User: The target is an alanine--tRNA ligase-related protein from Escherichia coli.

Target sequence: IDLFQALIAAAARETNTKDLANNSLRVIADHIRACSFLIVDGVIPGNEGRGYLLRRIIRRAIRHGYKLGCRAAFFHKLVDDLVAQMGEAYPELREARDRVVEVLRTEEARFFETIEHVMSILDAALGELK

Starting minibinder: SEEEEEEEELEEIIKRIRDMVLDNIEDAQDEFERNGPGNISKEQRYKILLLNILRENSDSPGVRRVYRIVAQQ

Structure prediction before any mutation:
Amino acid sequence: IDLFQALIAAAARETNTKDLANNSLRVIADHIRACSFLIVDGVIPGNEGRGYLLRRIIRRAIRHGYKLGCRAAFFHKLVDDLVAQMGEAYPELREARDRVVEVLRTEEARFFETIEHVMSILDAALGELK
Amino acid sequence: SEEEEEEEELEEIIKRIRDMVLDNIEDAQDEFERNGPGNISKEQRYKILLLNILRENSDSPGVRRVYRIVAQQ
């Protein structure tokens, strides 16, 4: 309970979201925990198996941040909040903190680039409807 | 006025198309990375991703018109 609420608050902070009941915050909070522990287990984002699951979970969280209006990398910044909540019980998370941040930051930067460019092309085309 | 109503309808159509595209980007990119063509530029990749999303969701005239505009770029 306290962990999940703390992660929601952290997600709200990093996305500059005032409505703590917004479902996108809950998705982000759930996914930062899931993603981080997959990476601790040695999973790398990829096209198959658990790597595919990891990549999809990361990308879904990033999309939800975008829906909240966030236009800068945010998801990797939540790792320290997760470590603050769970690092004592799970020292392997604390030890892997830098690796988890780097994996998330790399995938996040790539997916944000994709969203930004696709939406830019779309917005130009939508402008021609006017 | 009638003009204000028409602008509101267009803005709502635009919003729905934007939301639909955003909701589908992650799945479209996953599919493209698994099954899409290699050796294309990033700009062509983004265009193809968008065209695929629009094609798969072309129930409405608005989406079909946006598809044609994007395809002609």
């Amino acid at each position: 309970i306290d962990l999940f609420q703390a992660l929601i608050a952290a997600a709200a902070r990093e996305t500059n979201t005032k409505d703590l009941a917004n479902n996108s915050l809950r998705v982000i909070a759930d996914h930062i925990r899931a993603c981080s522990f997959l990476i601790v287990d040695g999973v790398i984002p990829g096209n198959e198996g658990r790597g595919y699951l990891l990549r999809r979970i990361i990308r879904r969280a990033i999309r939800h941040g975008y829906k909240l209006g966030c236009r800068a990398a945010f998801f990797h910044k939540l790792v320290d909040d997760l470590v603050a909540q769970m690092g004592e019980a799970y020292p392997e998370l604390r030890e892997a903190r830098d690796r988890v941040v780097e994996v998330l930051r790399t995938e996040e930067a790539r997916f944000f680039e994709t969203i930004e460019h696709v939406m830019s092309i779309l917005d130009a085309a939508l402008g021609e409807l006017k | 006025s009638e003009e204000e109503e028409e602008e509101e309808e267009l803005e709502e159509i635009i919003k729905r198309i934007r939301d639909m595209v955003l909701d589908n980007i992650e799945d479209a990119q996953d599919e493209f990375e698994r099954n899409g063509p290699g050796n294309i530029s990033k700009e062509q990749r983004y265009k193809i991703l968008l065209l695929n999303i629009l094609r798969e969701n072309s129930d409405s005239p608005g989406v079909r018109r946006v598809y044609r505009i994007v395809a002609q770029q």

Model: All structures and outcomes here are computed, so each verdict reflects a predicted interface score rather than a measured affinity.

User: What does L22W+D30W do to the binder?

Model: In helix 1, L22 touches target R63, Y66 and K67, while D30 touches target Y52 and forms salt bridges with R55, R56 and R59. Predicted affinity falls. Both tryptophans find packing partners, but D30's bridges vanish, as does binder D23's to K67. Losing charge pairing on this basic surface probably hurts.

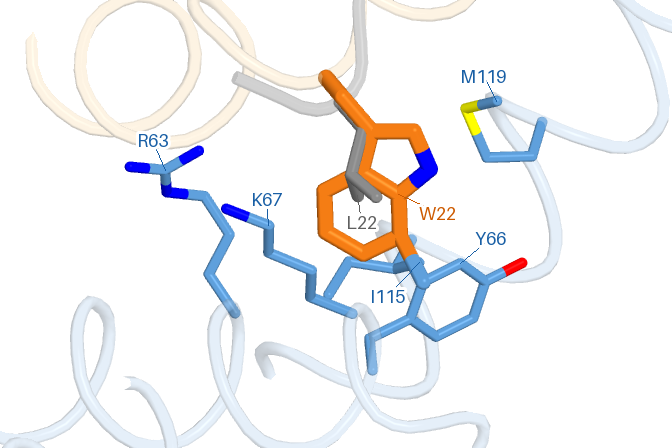
L22W near target R63, Y66 and K67, with the old side chain gray, the new orange and target residues blue. The close-ups each come from a single predicted structure, whose polar contacts are dashed; some don't hold up in repeat predictions, and the text doesn't count them.

User: What about Q29T?

Model: Q29, in helix 1, lies against target R59, F111 and T114, hydrogen bonding to T114. This design is superior by the score and becomes the reference. Threonine keeps only F111, so the contacts do not explain the gain.

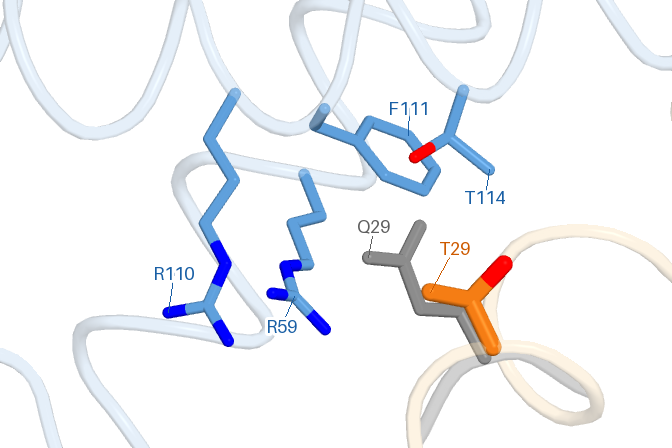
Q29T beside target R59, F111 and T114.

User: And Y46H, in helix 2?

Model: Y46 hydrogen bonds to target E113 and rests on T114, H117 and V118. The score is about level. Histidine keeps that packing and bonds to H117 instead, apparently a fair exchange between polar rings.

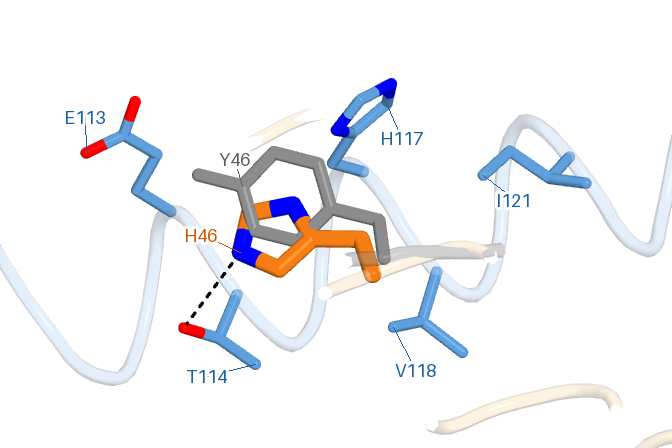
Y46H with target E113, T114, H117 and V118.

User: How does T29I fare?

Model: T29 touches only target F111. Predicted affinity falls. Isoleucine adds contact with target T114, so lost packing is not the explanation; threonine's small, polar shape may simply fit better.

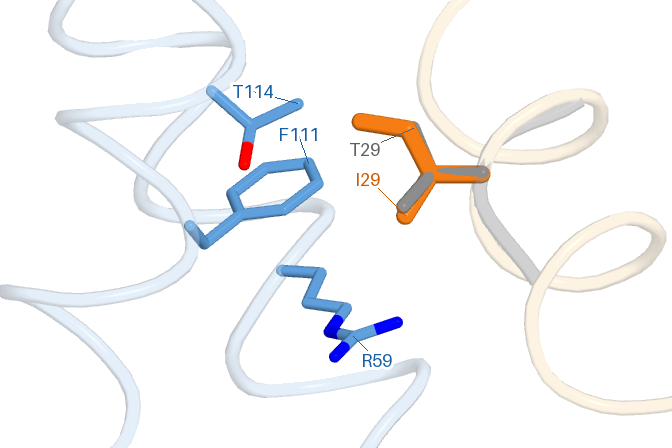
T29I near target R59, F111 and T114.

User: What happens with L10M+D23S?

Model: In helix 1, L10 touches target K130, and D23 pairs with target R63 and K67. Predicted affinity holds steady. Methionine shifts to target L129 and serine only grazes R63, suggesting those salt bridges are dispensable here.

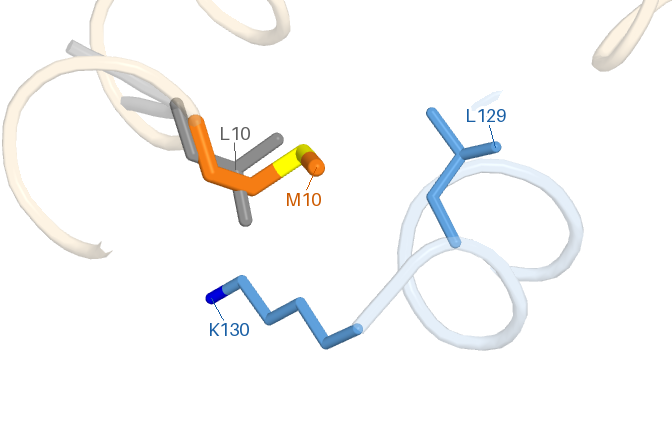
L10M beside target L129 and K130.

User: And R34I?

Model: R34, in helix 1, leans on target Y52 and hydrogen bonds to it. The design scores about the same. Isoleucine merely brushes target N47 and R55, so the arginine's contacts seem to contribute little.

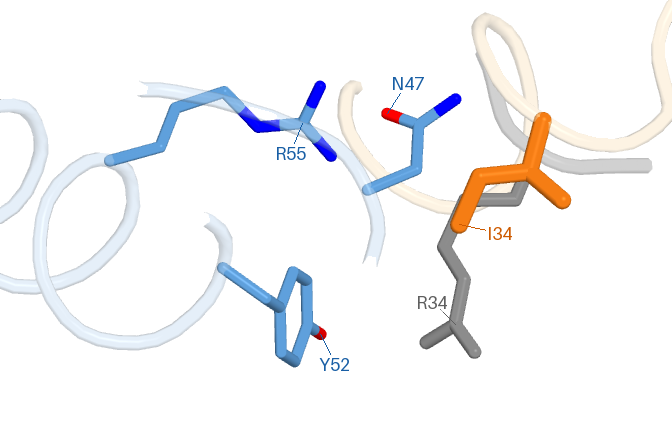
R34I with target N47, Y52 and R55.

User: What about T29M+D30S?

Model: T29 touches target F111; D30 bonds to target Y52 and pairs with R55. Predicted affinity is essentially unchanged. Methionine spreads across target R59, R110, F111 and T114, while serine keeps only Y52 packing. Gains and losses may cancel.

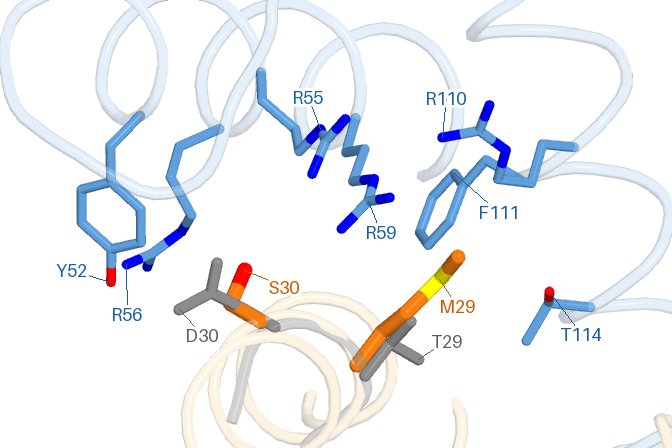
T29M+D30S among target Y52, R55, R59 and F111.

User: What does E26D do?

Model: E26, in helix 1, lies along target R59 and R60 and forms a salt bridge with R63. The design is inferior by the score. The shorter aspartate keeps the bridge but loses R59 and R60 here, which is the likely cost.

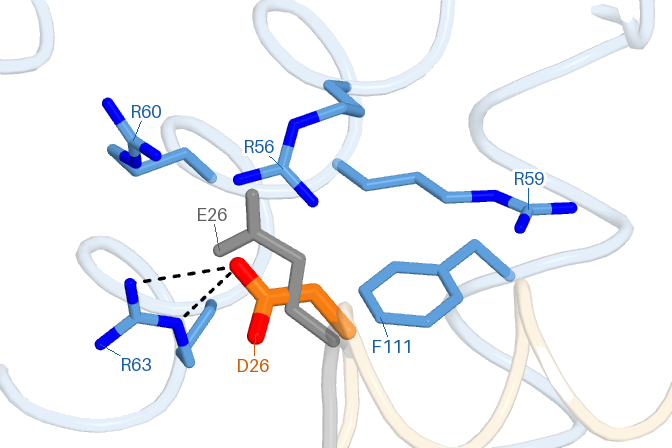
E26D near target R59, R60 and R63.

User: And E26S+E33K?

Model: E26 engages target R59, R60 and R63; E33, further along the helix, pairs with target R55, R59 and R110. The score barely moves. Serine hydrogen bonds to R59 and touches target F111, perhaps compensating. Lysine puts a positive charge beside R55, and the contacts do not explain why that is tolerated.

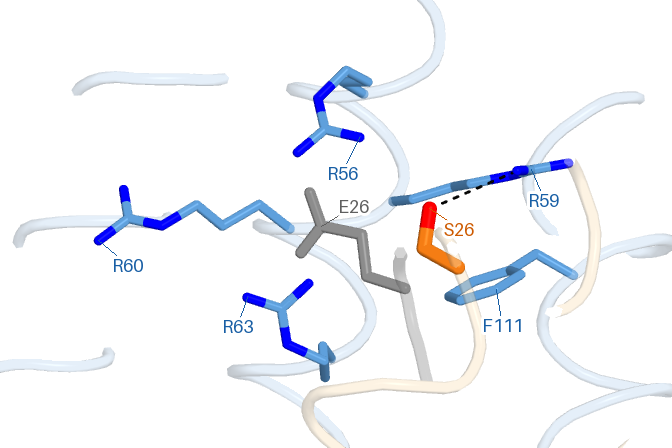
E26S beside target R59, R63 and F111.

User: How about D27V+R34Y?

Model: D27, in helix 1, forms a salt bridge with target R56, and R34 bonds to target Y52. Predicted affinity falls. Valine finds no lasting partner, and tyrosine rests on target N47. Since R34I is tolerated, the lost bridge is a plausible cause, though neither mutation is isolated.

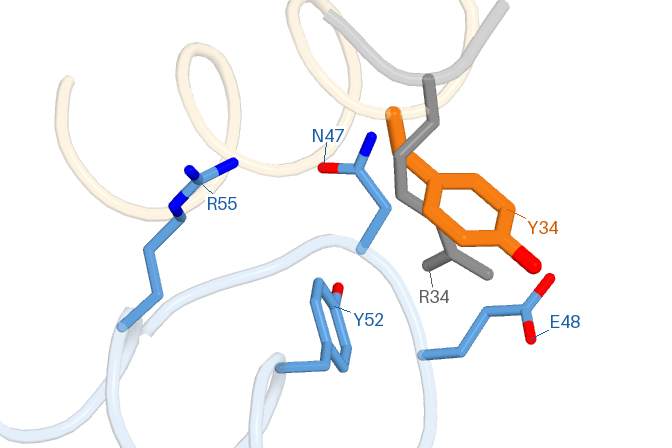
R34Y with target N47, Y52 and R55.

User: What follows from R34A+K47A?

Model: R34 contacts target Y52, while K47, in helix 2, only skims target I121. The design is comparable by the score. Binder A34 loses contact and A47 still skims I121, suggesting neither long side chain is needed.

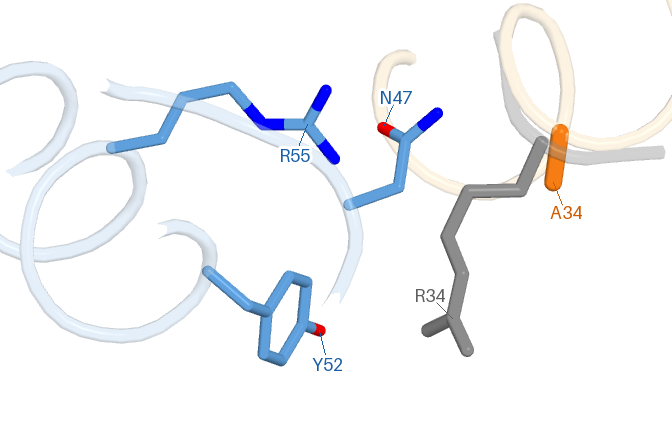
R34A near target N47, Y52 and R55.

User: And E26A?

Model: E26 touches target R59 and R60 and pairs with R63. Predicted affinity falls. Alanine sits against target R59 and F111 but cannot make a side-chain polar bond, which may separate it from serine. A new bridge from binder D27 to R60 does not make up the difference.

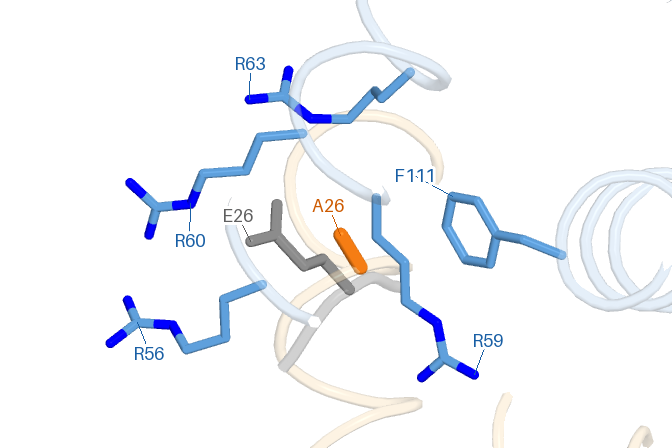
E26A among target R59, R60, R63 and F111.

User: What about D30T+V66A?

Model: D30 engages target Y52 and R55; V66, in helix 3, touches target L129. Predicted affinity stays level. Threonine packs against Y52 and R55 and hydrogen bonds to target R59, possibly replacing the salt bridge, while alanine hardly reaches the target.

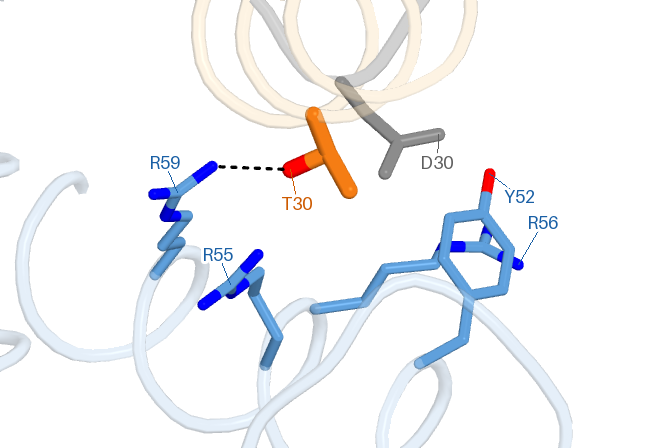
D30T beside target Y52, R55 and R59.

User: How does V21F+L22Y fare?

Model: In helix 1, V21 touches target L122, and L22 touches target Y66 and K67. The design is far inferior by the score. Both rings reach target M119, while binder I25 loses target I115 and V118. The added bulk probably disrupts the neighboring hydrophobic fit.

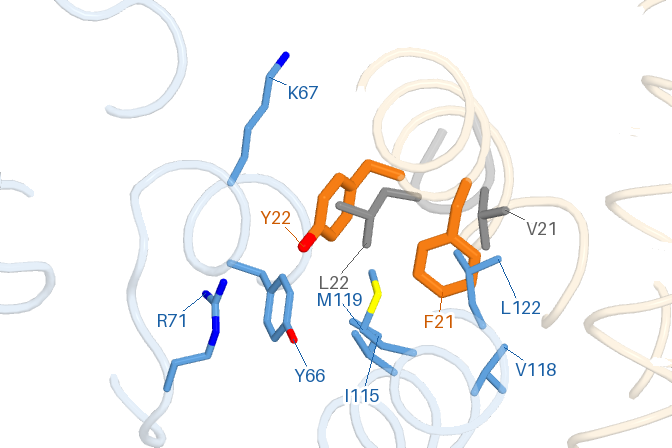
V21F+L22Y with target Y66, V118, M119 and L122.

User: And E26Q?

Model: E26 has its bridge to target R63 and its packing against R59 and R60. The score is much the same. Glutamine keeps that packing, adds target F111 and hydrogen bonds to the target backbone at R56. A neutral polar bond can apparently replace the charged one.

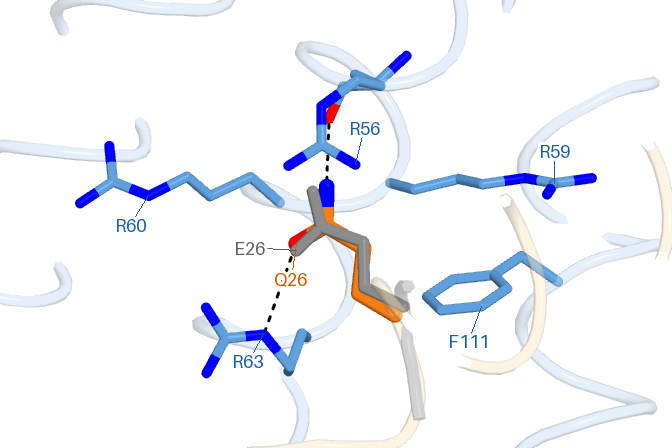
E26Q near target R56, R59, R60 and F111.

User: What does I14K+L22I do?

Model: I14, in helix 1, touches target L126 and K130; L22 touches target Y66 and K67. Predicted affinity rises, making this the reference, with Q29T retained. Lysine lies along target L126 and L129 and bonds to L126's backbone, while isoleucine keeps leucine's partners and adds target M119. Either the new bond or the extra packing could be responsible.

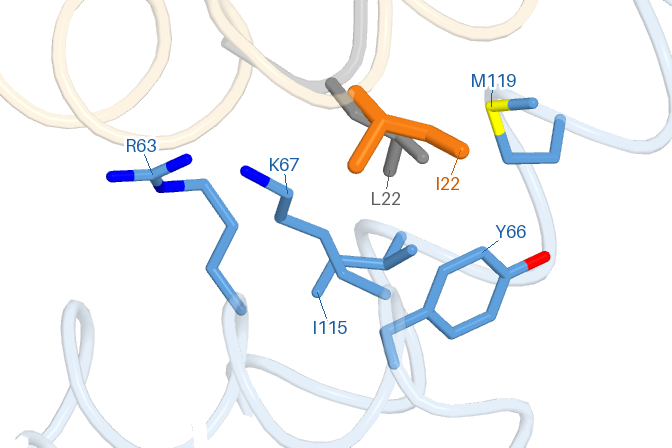
L22I beside target Y66, K67 and M119.

User: What about D30P+L49R?

Model: D30 now touches and bonds to target Y52; L49, in helix 2, rests on target V118. The design is inferior by the score. Proline makes no stable contact, and arginine only grazes target T114. Proline may distort the helix, and a charge probably suits the hydrophobic patch poorly.

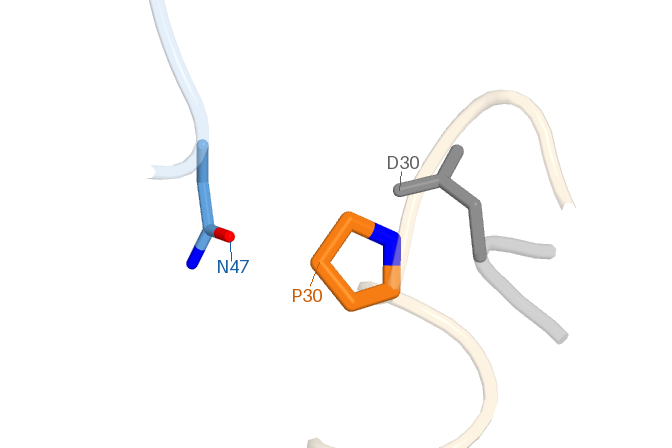
D30P near target N47, with the old binder overlaid on the new pose.

User: And E26D+D30L?

Model: E26 still contacts target R59, R60 and R63, and D30 contacts target Y52. This design is superior by the score and becomes the reference. Leucine packs against target Y52, R55 and R56. Aspartate now keeps all of glutamate's partners and adds target F111, while binder T29 gains a hydrogen bond to R59. Since E26D alone scores lower on an earlier reference, its fit probably depends on its neighbors.

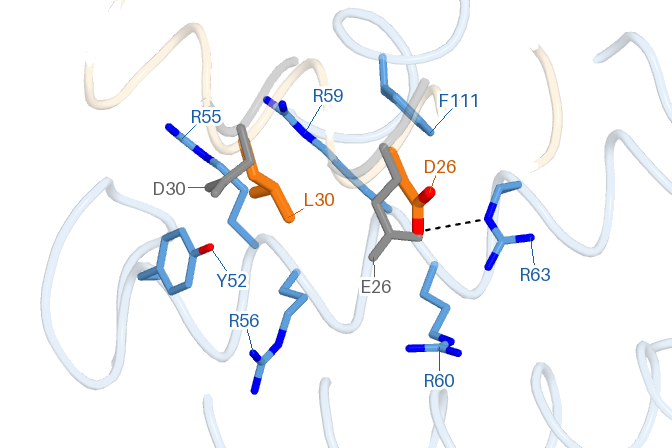
E26D+D30L among target Y52, R55, R56, R59, R60 and R63.

User: How does E33V+Y46L fare?

Model: E33 pairs with target R55, R59 and R110; Y46 bonds to target E113 and covers T114, H117 and V118. Predicted affinity falls sharply. Valine loses steady contact, and leucine retains only H117. Because an earlier design tolerates E33K, losing the ring may matter more, but the mutations are not separated.

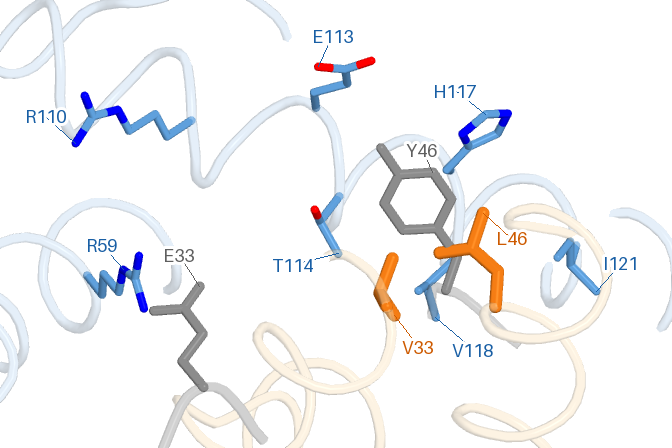
E33V+Y46L with target R59, R110, E113 and H117.

User: Which design is best overall, and what does this target want?

Model: The best carries I14K+L22I+E26D+Q29T+D30L. It is far superior to the start by the score, and its interface is confidently predicted.

Final sequence: SEEEEEEEELEEIKKRIRDMVIDNIDDATLEFERNGPGNISKEQRYKILLLNILRENSDSPGVRRVYRIVAQQ

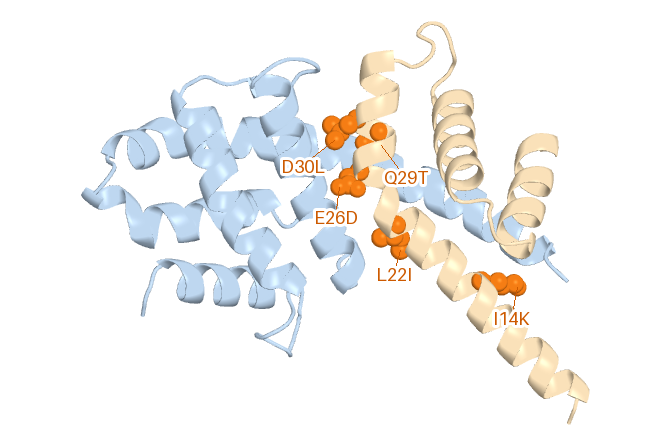
The final complex, with the target pale blue, the binder pale orange and side chains that differ from the start as orange spheres.

User: What should a designer take from this?

Model: The predictions favor a binder that covers both the target's arginine-rich helix and the hydrophobic stretch from F111 to L129. Facing the arginines, binder position 26 does best when it combines packing against target R59 with a polar bond, charged or neutral. Threonine is favored at 29, and leucine at 30 together with aspartate at 26. Acids at 27 and 33 seem worth keeping, though the evidence comes from paired mutations, while 34 is permissive.

Along the hydrophobic stretch, the predictions favor aliphatic side chains at binder positions 21, 22, 25 and 49, a polar ring at 46, and lysine at 14 together with isoleucine at 22. They disfavor alanine at 26, isoleucine at 29, and the combinations that put large aromatics at 21 and 22, introduce proline at 30 with arginine at 49, or remove both binder E33 and Y46.